# Designing a minibinder against an SCP domain-containing protein

This site on an SCP domain-containing protein from leotiomyceta poses a mixed chemical problem. An exposed strand offers backbone hydrogen bonds, while aromatic and acidic side chains lie close together around it, so a binder must accommodate both oily surface and charge. No experiments are involved: all structures and binding outcomes here are computed.

Target sequence: MSDLNPHQASALQMHNDARRAISAQTGHSRPDLAWDRGLEASAQRWADHLAQIEGFDHSGTPDVGENLYVIFPANIATVMAATQGWLDEAQYYHGQPVDGDFAQYGHYTQIIWPATTLVGIGAANTANGDRRIYVAQYSAAGNVAGASAY

Starting binder, 66 residues: MRKELDRDFKEIERYENYSVALSRENGFYVVRLSSKDGKGMLIKSEDFEEIYRIFLELKEKVAKLQ

Modelled complex:
Amino acid sequence: MSDLNPHQASALQMHNDARRAISAQTGHSRPDLAWDRGLEASAQRWADHLAQIEGFDHSGTPDVGENLYVIFPANIATVMAATQGWLDEAQYYHGQPVDGDFAQYGHYTQIIWPATTLVGIGAANTANGDRRIYVAQYSAAGNVAGASAY
Amino acid sequence: MRKELDRDFKEIERYENYSVALSRENGFYVVRLSSKDGKGMLIKSEDFEEIYRIFLELKEKVAKLQ
């Protein structure tokens, strides 16, 4: 909190508000996430890469969870909007085991994943300035097949 | 325009290891890409032509990965 910029603090708070809400709703407590500068640096490197190649690929970083968000035009982008876009997937998740149909809810289940304790987010605009990319990385990785995020 | 822009809609293409979806949601066009390893991507735009081009590009890319 004290060394986060206001945008990082807001995104972290949004993550932790959602985690606290679902902990209360399900009775399954999970800790607040802490901001991790290693994950931030890793996420930033990937955001920079995608911005340079104008790509849409996950990093392949082993053992981390990863949420991606891209928006056009870049000038309406905020990390809060990216975080809300991931969190809006809550409407599609009802505690079922994570499996092959996670496209609708997988960003949300990563955010609330009980075993996840760390998050870092990087962002970059493409060179022509038309789009902005957010990469969030999480440890421990969530979305373990067959387990519930509740 | 290739799709009705004033109405909500959803198109999903499923491949062995990926799915790619295009939808109209809350004033935005949205593309979702997911992979079997549990990672996902969400792309939003107010510009249908741009988002549709990305939707086609992603479908072509994931088809090559099958």
């Amino acid at each position: 909190m004290s060394d986060l910029n206001p945008h990082q603090a807001s995104a972290l708070q949004m993550h932790n508000d959602a985690r606290r809400a679902i902990s209360a709703q399900t009775g399954h407590s999970r800790p607040d996430l802490a901001w991790d500068r290693g994950l931030e640096a890793s996420a930033q490197r990937w955001a920079d890469h995608l911005a340079q190649i104008e790509g849409f690929d996950h990093s392949g970083t082993p053992d981390v969870g990863e949420n991606l968000y891209v928006i056009f035009p870049a000038n309406i982008a905020t990390v809060m909007a990216a975080t809300q876009g991931w969190l809006d997937e809550a409407q599609y998740y009802h505690g079922q085991p994570v499996d092959g149909d996670f496209a609708q809810y997988g960003h949300y289940t990563q955010i609330i994943w009980p075993a996840t304790t760390l998050v870092g987010i990087g962002a970059a605009n493409t060179a022509n300035g038309d789009r902005r990319i957010y990469v969030a990385q999480y440890s421990a990785a969530g979305n373990v097949a067959g387990a519930s995020a509740y | 325009m290739r799709k009705e822009l004033d109405r909500d809609f959803k198109e999903i293409e499923r491949y062995e290891n990926y799915s790619v979806a295009l939808s109209r949601e809350n004033g935005f066009y949205v593309v979702r890409l997911s992979s079997k390893d549990g990672k996902g991507m969400l792309i939003k735009s107010e510009d249908f032509e741009e988002i549709y081009r990305i939707f086609l590009e992603l479908k072509e890319k994931v088809a090559k990965l099958q």

The binder's fourth strand pairs with target L68, V70 and F72, and its helix lies against target F56 and F72. Each candidate makes swaps in the binder and is compared with the parent sequence, the best design so far.

## 1. M41T and K44L

On the pairing strand, M41 touches target F56, D57, L68 and H107, and K44 lies against target Y69 and I71. Of parent and candidate, the better predicted binder is the candidate, so both swaps stay. T41 hydrogen-bonds to the target F56 backbone, while L44 keeps lysine's contacts, probably suiting those nonpolar neighbours better. Either swap could be responsible.

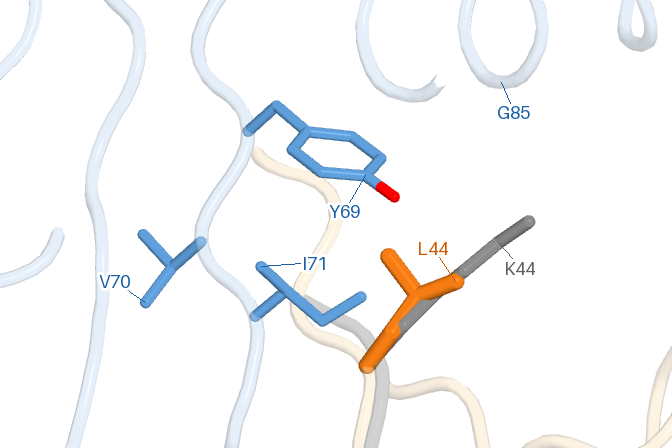
K44L, with the old side chain gray, the new one orange, and target Y69, V70, I71 and G85 blue. In every panel, a dashed line is a polar contact in that particular model; the text goes by what most predictions agree on, which may be fewer bonds.

## 2. T41F and L42S

T41 bonds to target F56; L42 pairs with target L68 and V70 and rests on Y69 and G85. With these swaps, the binder is predicted to bind far less avidly. No reliable pose emerges, possibly through crowding at 41 or lost packing at 42.

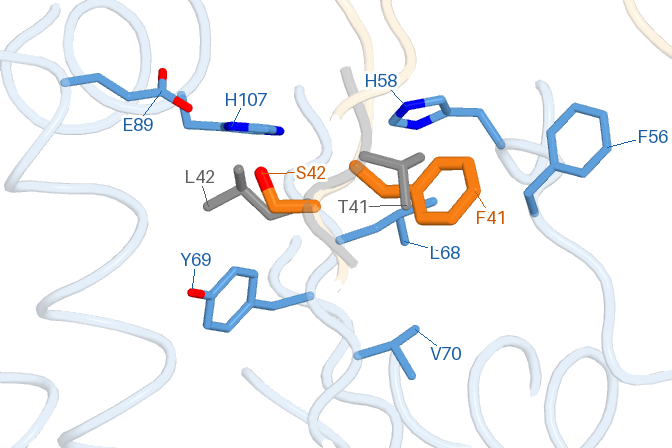
T41F and L42S near target F56, L68, Y69 and V70.

## 3. D37Y and G38S

Loop residue D37 grazes target N143, to which the G38 backbone hydrogen-bonds. In the model, the pair appears to compromise binding severely. The candidate cannot be placed confidently; perhaps the turn into the pairing strand is disturbed.

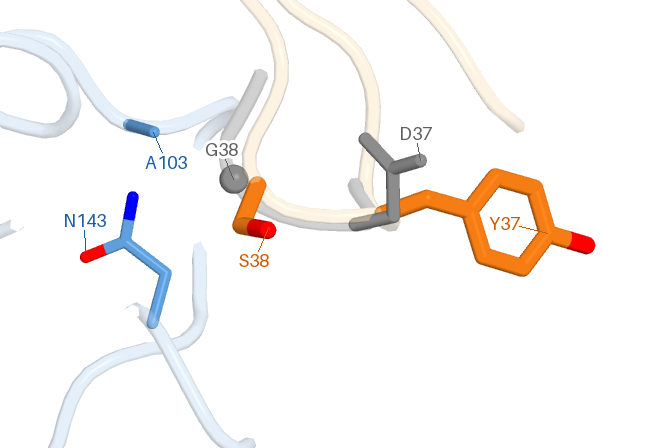
D37Y and G38S laid onto the parent's pose, near target A103 and N143.

## 4. G40L

The G40 backbone hydrogen-bonds to target H58 and H107. The call here is that predicted binding is down. Leucine keeps those bonds and adds packing against target F102, A103, G106 and H107, with new polar contacts elsewhere. These gains do not explain the loss.

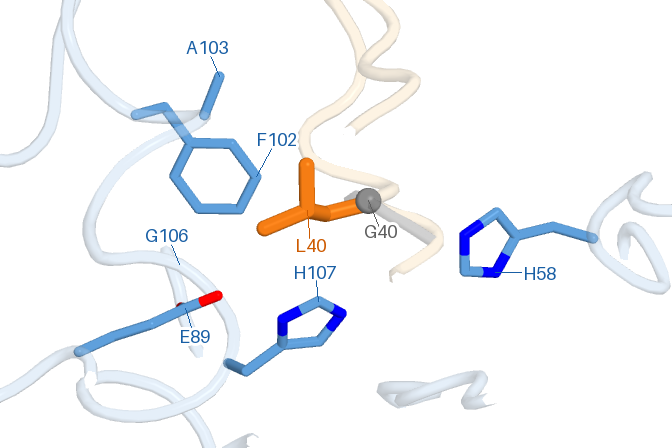
G40L among target H58, F102, A103 and H107.

## 5. K39N

K39, early in the pairing strand, leans on target H58. Of the two sequences, the parent is the better predicted binder. Asparagine retains that contact and bonds to the target E66 backbone. Lysine's charge may be more useful beside this acidic residue.

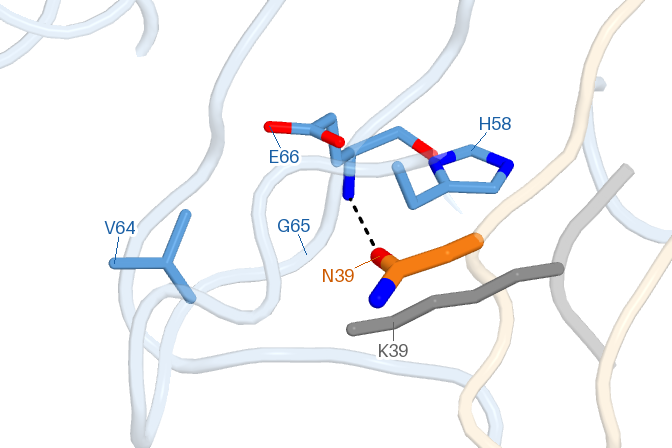
K39N beside target H58 and E66.

## 6. S19Q

S19, on the second strand, only brushes target F102. With S19Q, modelling suggests the binder may well bind more avidly, and the swap is kept. Glutamine settles against F102, so its longer reach probably helps.

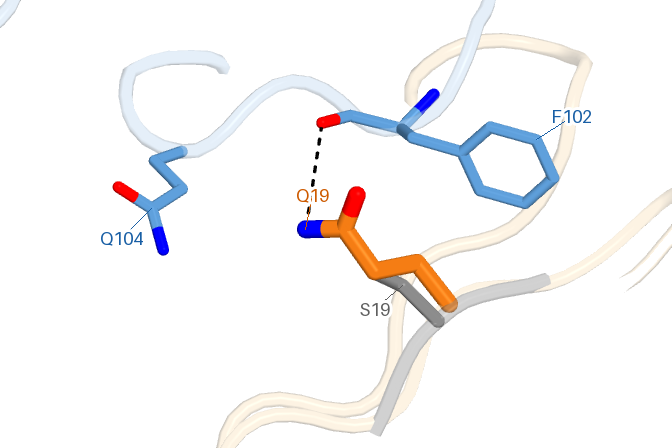
S19Q near target F102 and Q104.

## 7. K10D and S34A

First-strand K10 skims target Q104, and third-strand S34 touches target F102. The pair appears to boost computed binding and joins the parent sequence. D10 remains peripheral, while A34 contacts target F102 and A103. Binder I12 also gains target Q104, and binder Q19 gains target G100 and D101. A closer fit to this region is plausible, though neither swap is isolated.

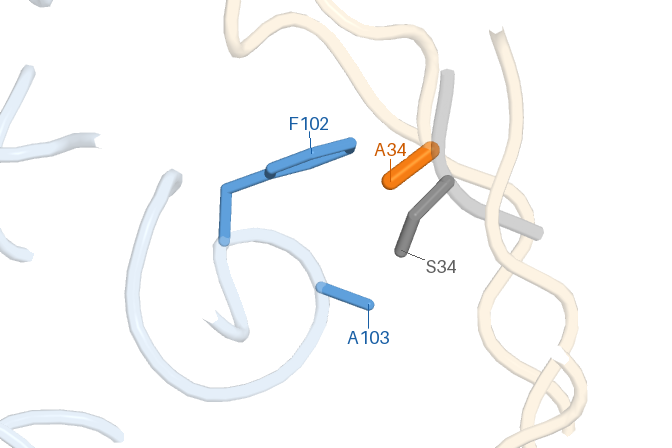
S34A beside target F102 and A103.

## 8. R32S and L44D

Third-strand R32 forms a salt bridge with target E89 and bonds to the A103 backbone; L44 covers target Y69 and I71. The call: predicted binding is sharply down. No dependable pose is found. Losing the bridge or placing a carboxylate against nonpolar surface could each be costly.

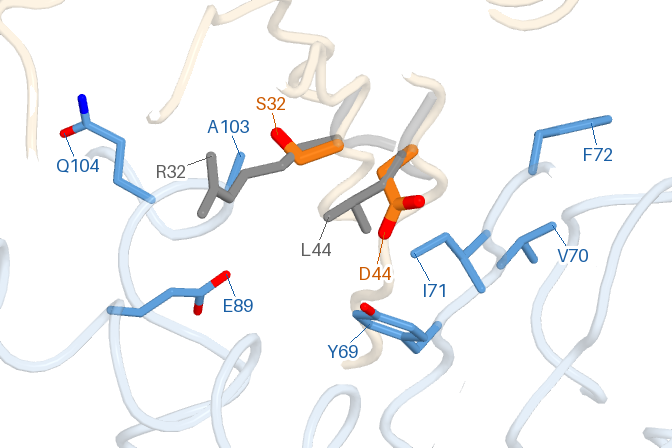
R32S and L44D laid onto the parent's pose, near target Y69, I71, E89 and A103.

## 9. I12K and E50R

First-strand I12 contacts target D101 and Q104, and helix residue E50 contacts target F72. Between parent and candidate, the parent is predicted to bind far better. The binder docks differently, with R50 bridging to target D99 and K12 lacking a stable partner. That bridge belongs to another pose and does not explain why the original is lost.

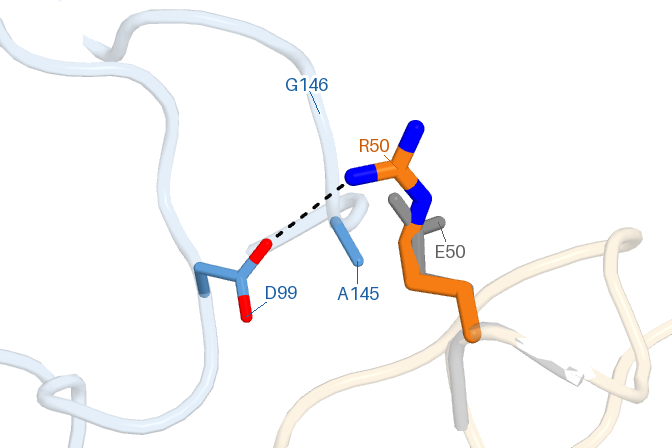
E50R near target D99 and A145, with the parent laid onto the new pose.

## 10. I12A and R14L

I12 touches target D101 and Q104, while nearby R14 forms a salt bridge with the same aspartate. With both replaced, the binder is expected to bind less avidly. Neither new residue holds a contact, and binder Q19, R32 and I43 each lose some contact. The first strand may help seat its neighbours.

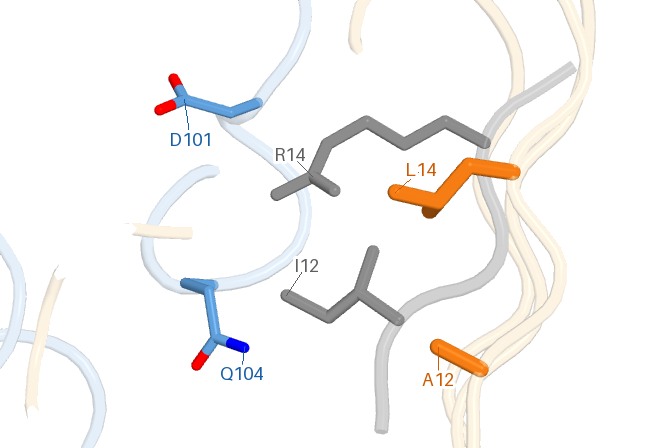
I12A and R14L near target D101 and Q104.

## 11. Q19K and L42W

Q19 bonds to the backbone of target G100, F102 and A103, and L42 sits against target Y69 and G85. Computationally, the swaps appear to compromise binding badly. In a changed pose, K19 bridges to target D57 and W42 lies by target G65 and E66. Tryptophan may be too large for leucine's place, although lysine could contribute.

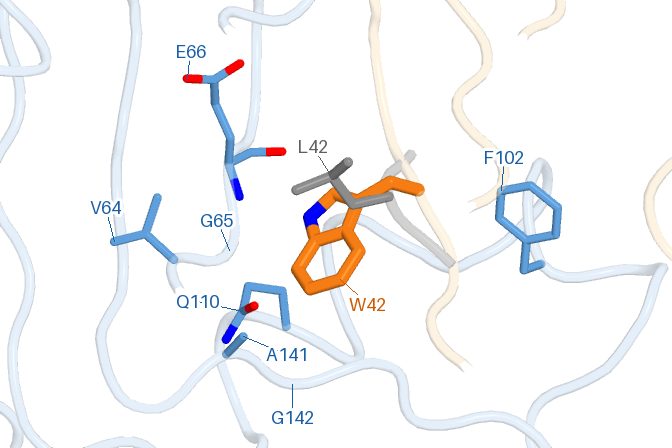
L42W near target G65, E66, A141 and G142, with the parent laid onto the new pose.

## 12. E46P

E46, in the loop after the pairing strand, hardly reaches target F72. Predicted binding comes out flat, and the parent sequence stays. Proline meets target P73, and binder F9 replaces binder I12 against target Q104, apparently an even trade.

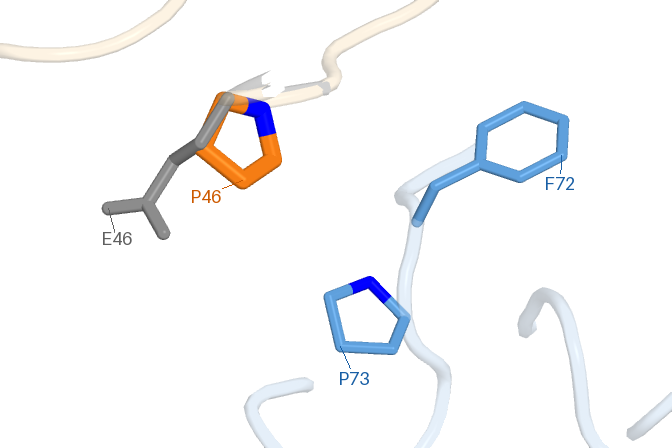
E46P beside target F72 and P73.

## 13. F28P

Third-strand F28 covers target I71 and I76. Of parent and candidate, the stronger modelled binder is the parent. Proline makes no lasting contact, and binder I43 loses target V70. Removing the ring probably costs hydrophobic packing, and proline, lacking a backbone NH, may also distort the strand.

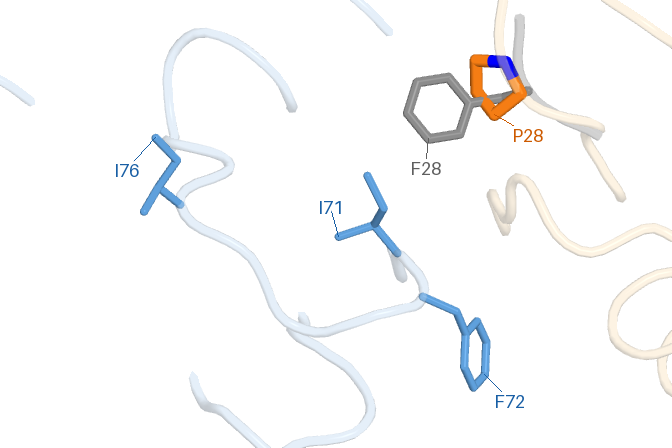
F28P near target I71, F72 and I76.

## 14. Q19D and E50I

Q19 hydrogen-bonds to the target backbone around F102, while E50 lies on target F72. With these swaps, the binder may well bind more avidly, by prediction, and both carry forward. D19 merely grazes target G100, I50 keeps F72, and binder F9 gains target A103 and Q104. Isoleucine plausibly suits the aromatic ring better than glutamate, but the swaps' effects cannot be separated.

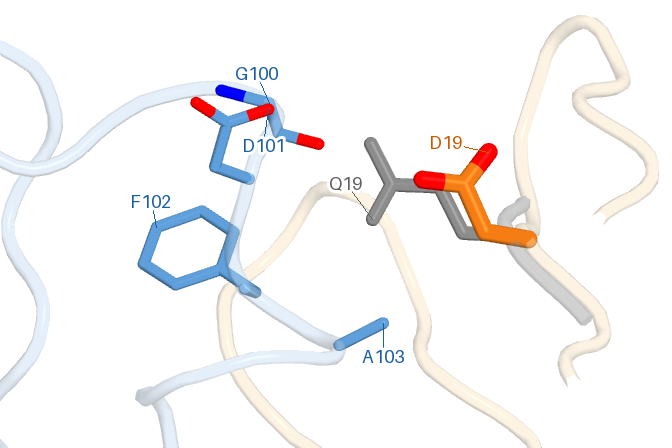
Q19D near target G100, D101, F102 and A103.

## 15. R14G

R14 now makes only glancing contact with target D101. The swap appears to compromise predicted binding. Glycine finds no steady partner, and binder F9, F28 and R32 each shed contact. Added flexibility may loosen the sheet, or positive charge near D101 may still matter.

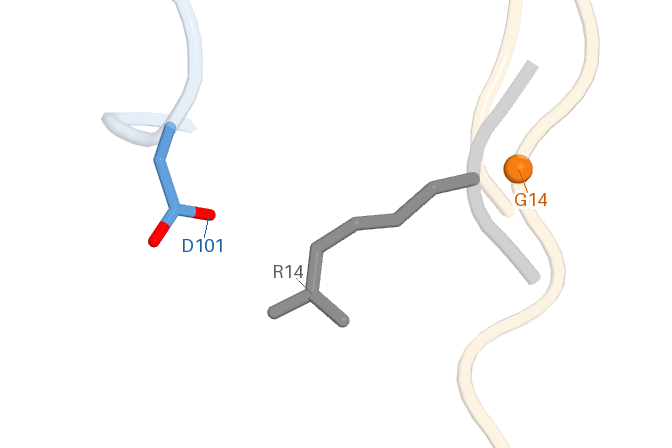
R14G near target D101.

## 16. F28M and I50Y

F28 spans target I71 and I76, and I50 touches target F72. The call for this pair: computed binding is down. Methionine reaches only I71. Tyrosine keeps F72 and hydrogen-bonds to target R131, but binder I54 loses its hold on F72. Poorer hydrophobic coverage may outweigh the added bond.

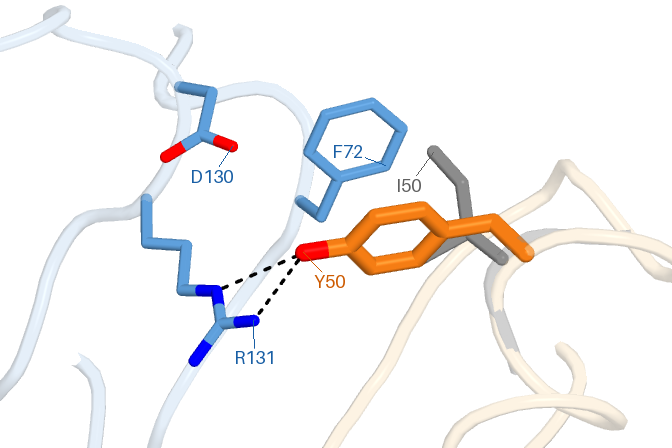
I50Y near target F72, D130 and R131.

## 17. R32E and L42E

R32 bridges to target E89, and L42 nestles against target Y69, G85 and H107. Of the two designs, the parent is by far the better predicted binder. The pose changes, bringing both glutamates to target H58. Repulsion from E89 and the cost of burying charge probably disfavor the original arrangement.

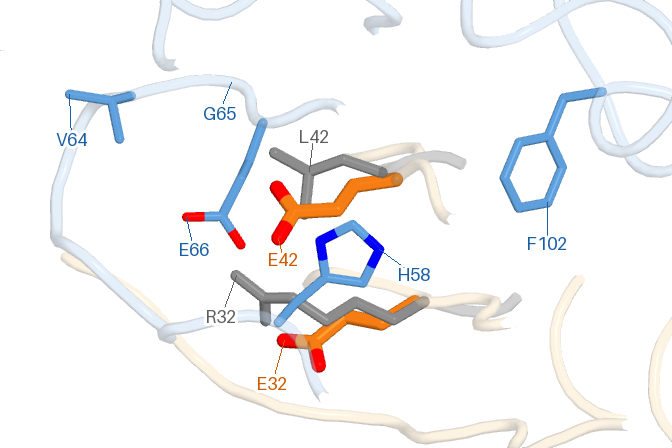
R32E and L42E near target H58 and E66, with the parent laid onto the new pose.

## 18. G38Y and L42Y

G38 bonds through its backbone to target N143; L42 contacts target Y69, G85 and H107. With both tyrosines, the binder is predicted to bind less avidly. Strand pairing survives, and Y38 adds target V98, D99, F102 and A145. However, Y42 loses H107, binder L58 leaves target F56, and binder F9 loses its packing, suggesting that the added bulk shifts the fit.

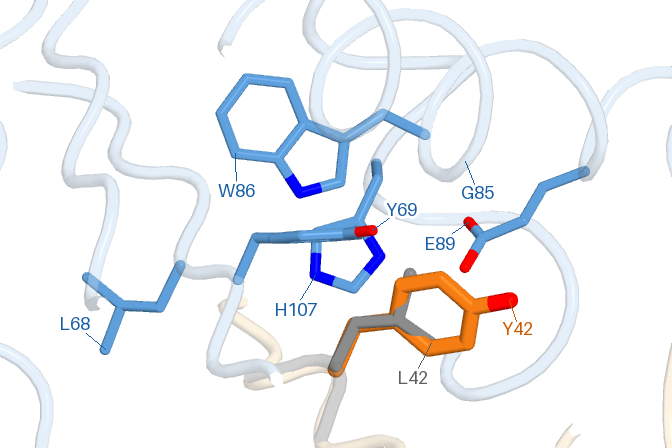
L42Y among target Y69, G85, W86 and H107.

## 19. G40E and L44H

The G40 backbone bonds to target L68 and H107, while L44 pairs with target V70 and F72 and covers Y69 and I71. The swaps appear to compromise modelled binding heavily. In a different pose, E40 lies on target F56 and L68, and H44 pairs with target N143 and A145. A side chain at 40 or poorer packing at 44 could be responsible.

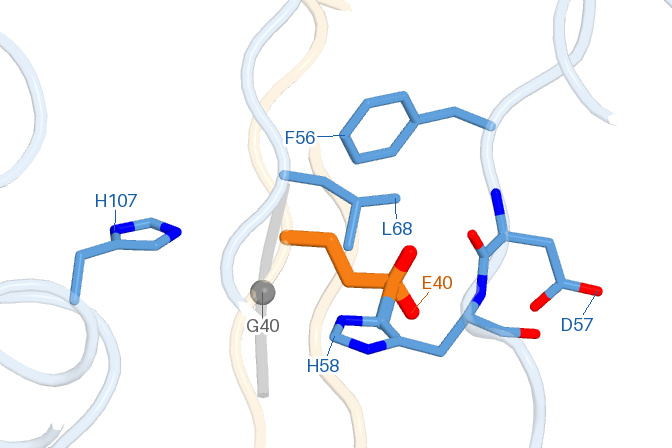
G40E near target F56, H58, L68 and H107.

## The resulting design

The best design is candidate 14: MRKELDRDFDEIERYENYDVALSRENGFYVVRLASKDGKGTLILSEDFEIIYRIFLELKEKVAKLQ

It carries K10D, S19D, S34A, M41T, K44L and E50I. It is predicted to bind far better than the start, with a confidently modelled interface.

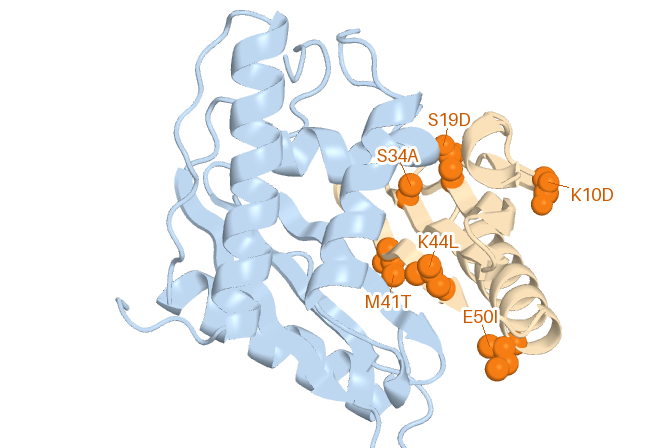
The final complex, with the target pale blue, the binder pale orange and side chains changed from the start as orange spheres.

## What this target wants

The predictions favor a binder strand paired with target L68, V70 and F72, carrying glycine at 40, lysine at 39, threonine at 41 and leucines at 42 and 44. Around it, they favor binder F28 over target I71 and I76, aliphatic residues at 43, 50, 54 and 58 across target F56 and F72, and binder R32 opposite target E89. The best design also has a small residue at 34 and retains G38 and R14. Many of these preferences rest on paired swaps, and those at 43, 54 and 58 on contacts alone.

The predictions argue against polar or bulky replacements at 42, acid at 44, proline at 28 and enlarging the glycines at 38 and 40. Extra contacts alone do not reliably improve predicted binding, and every candidate that loses the original pose fares far worse.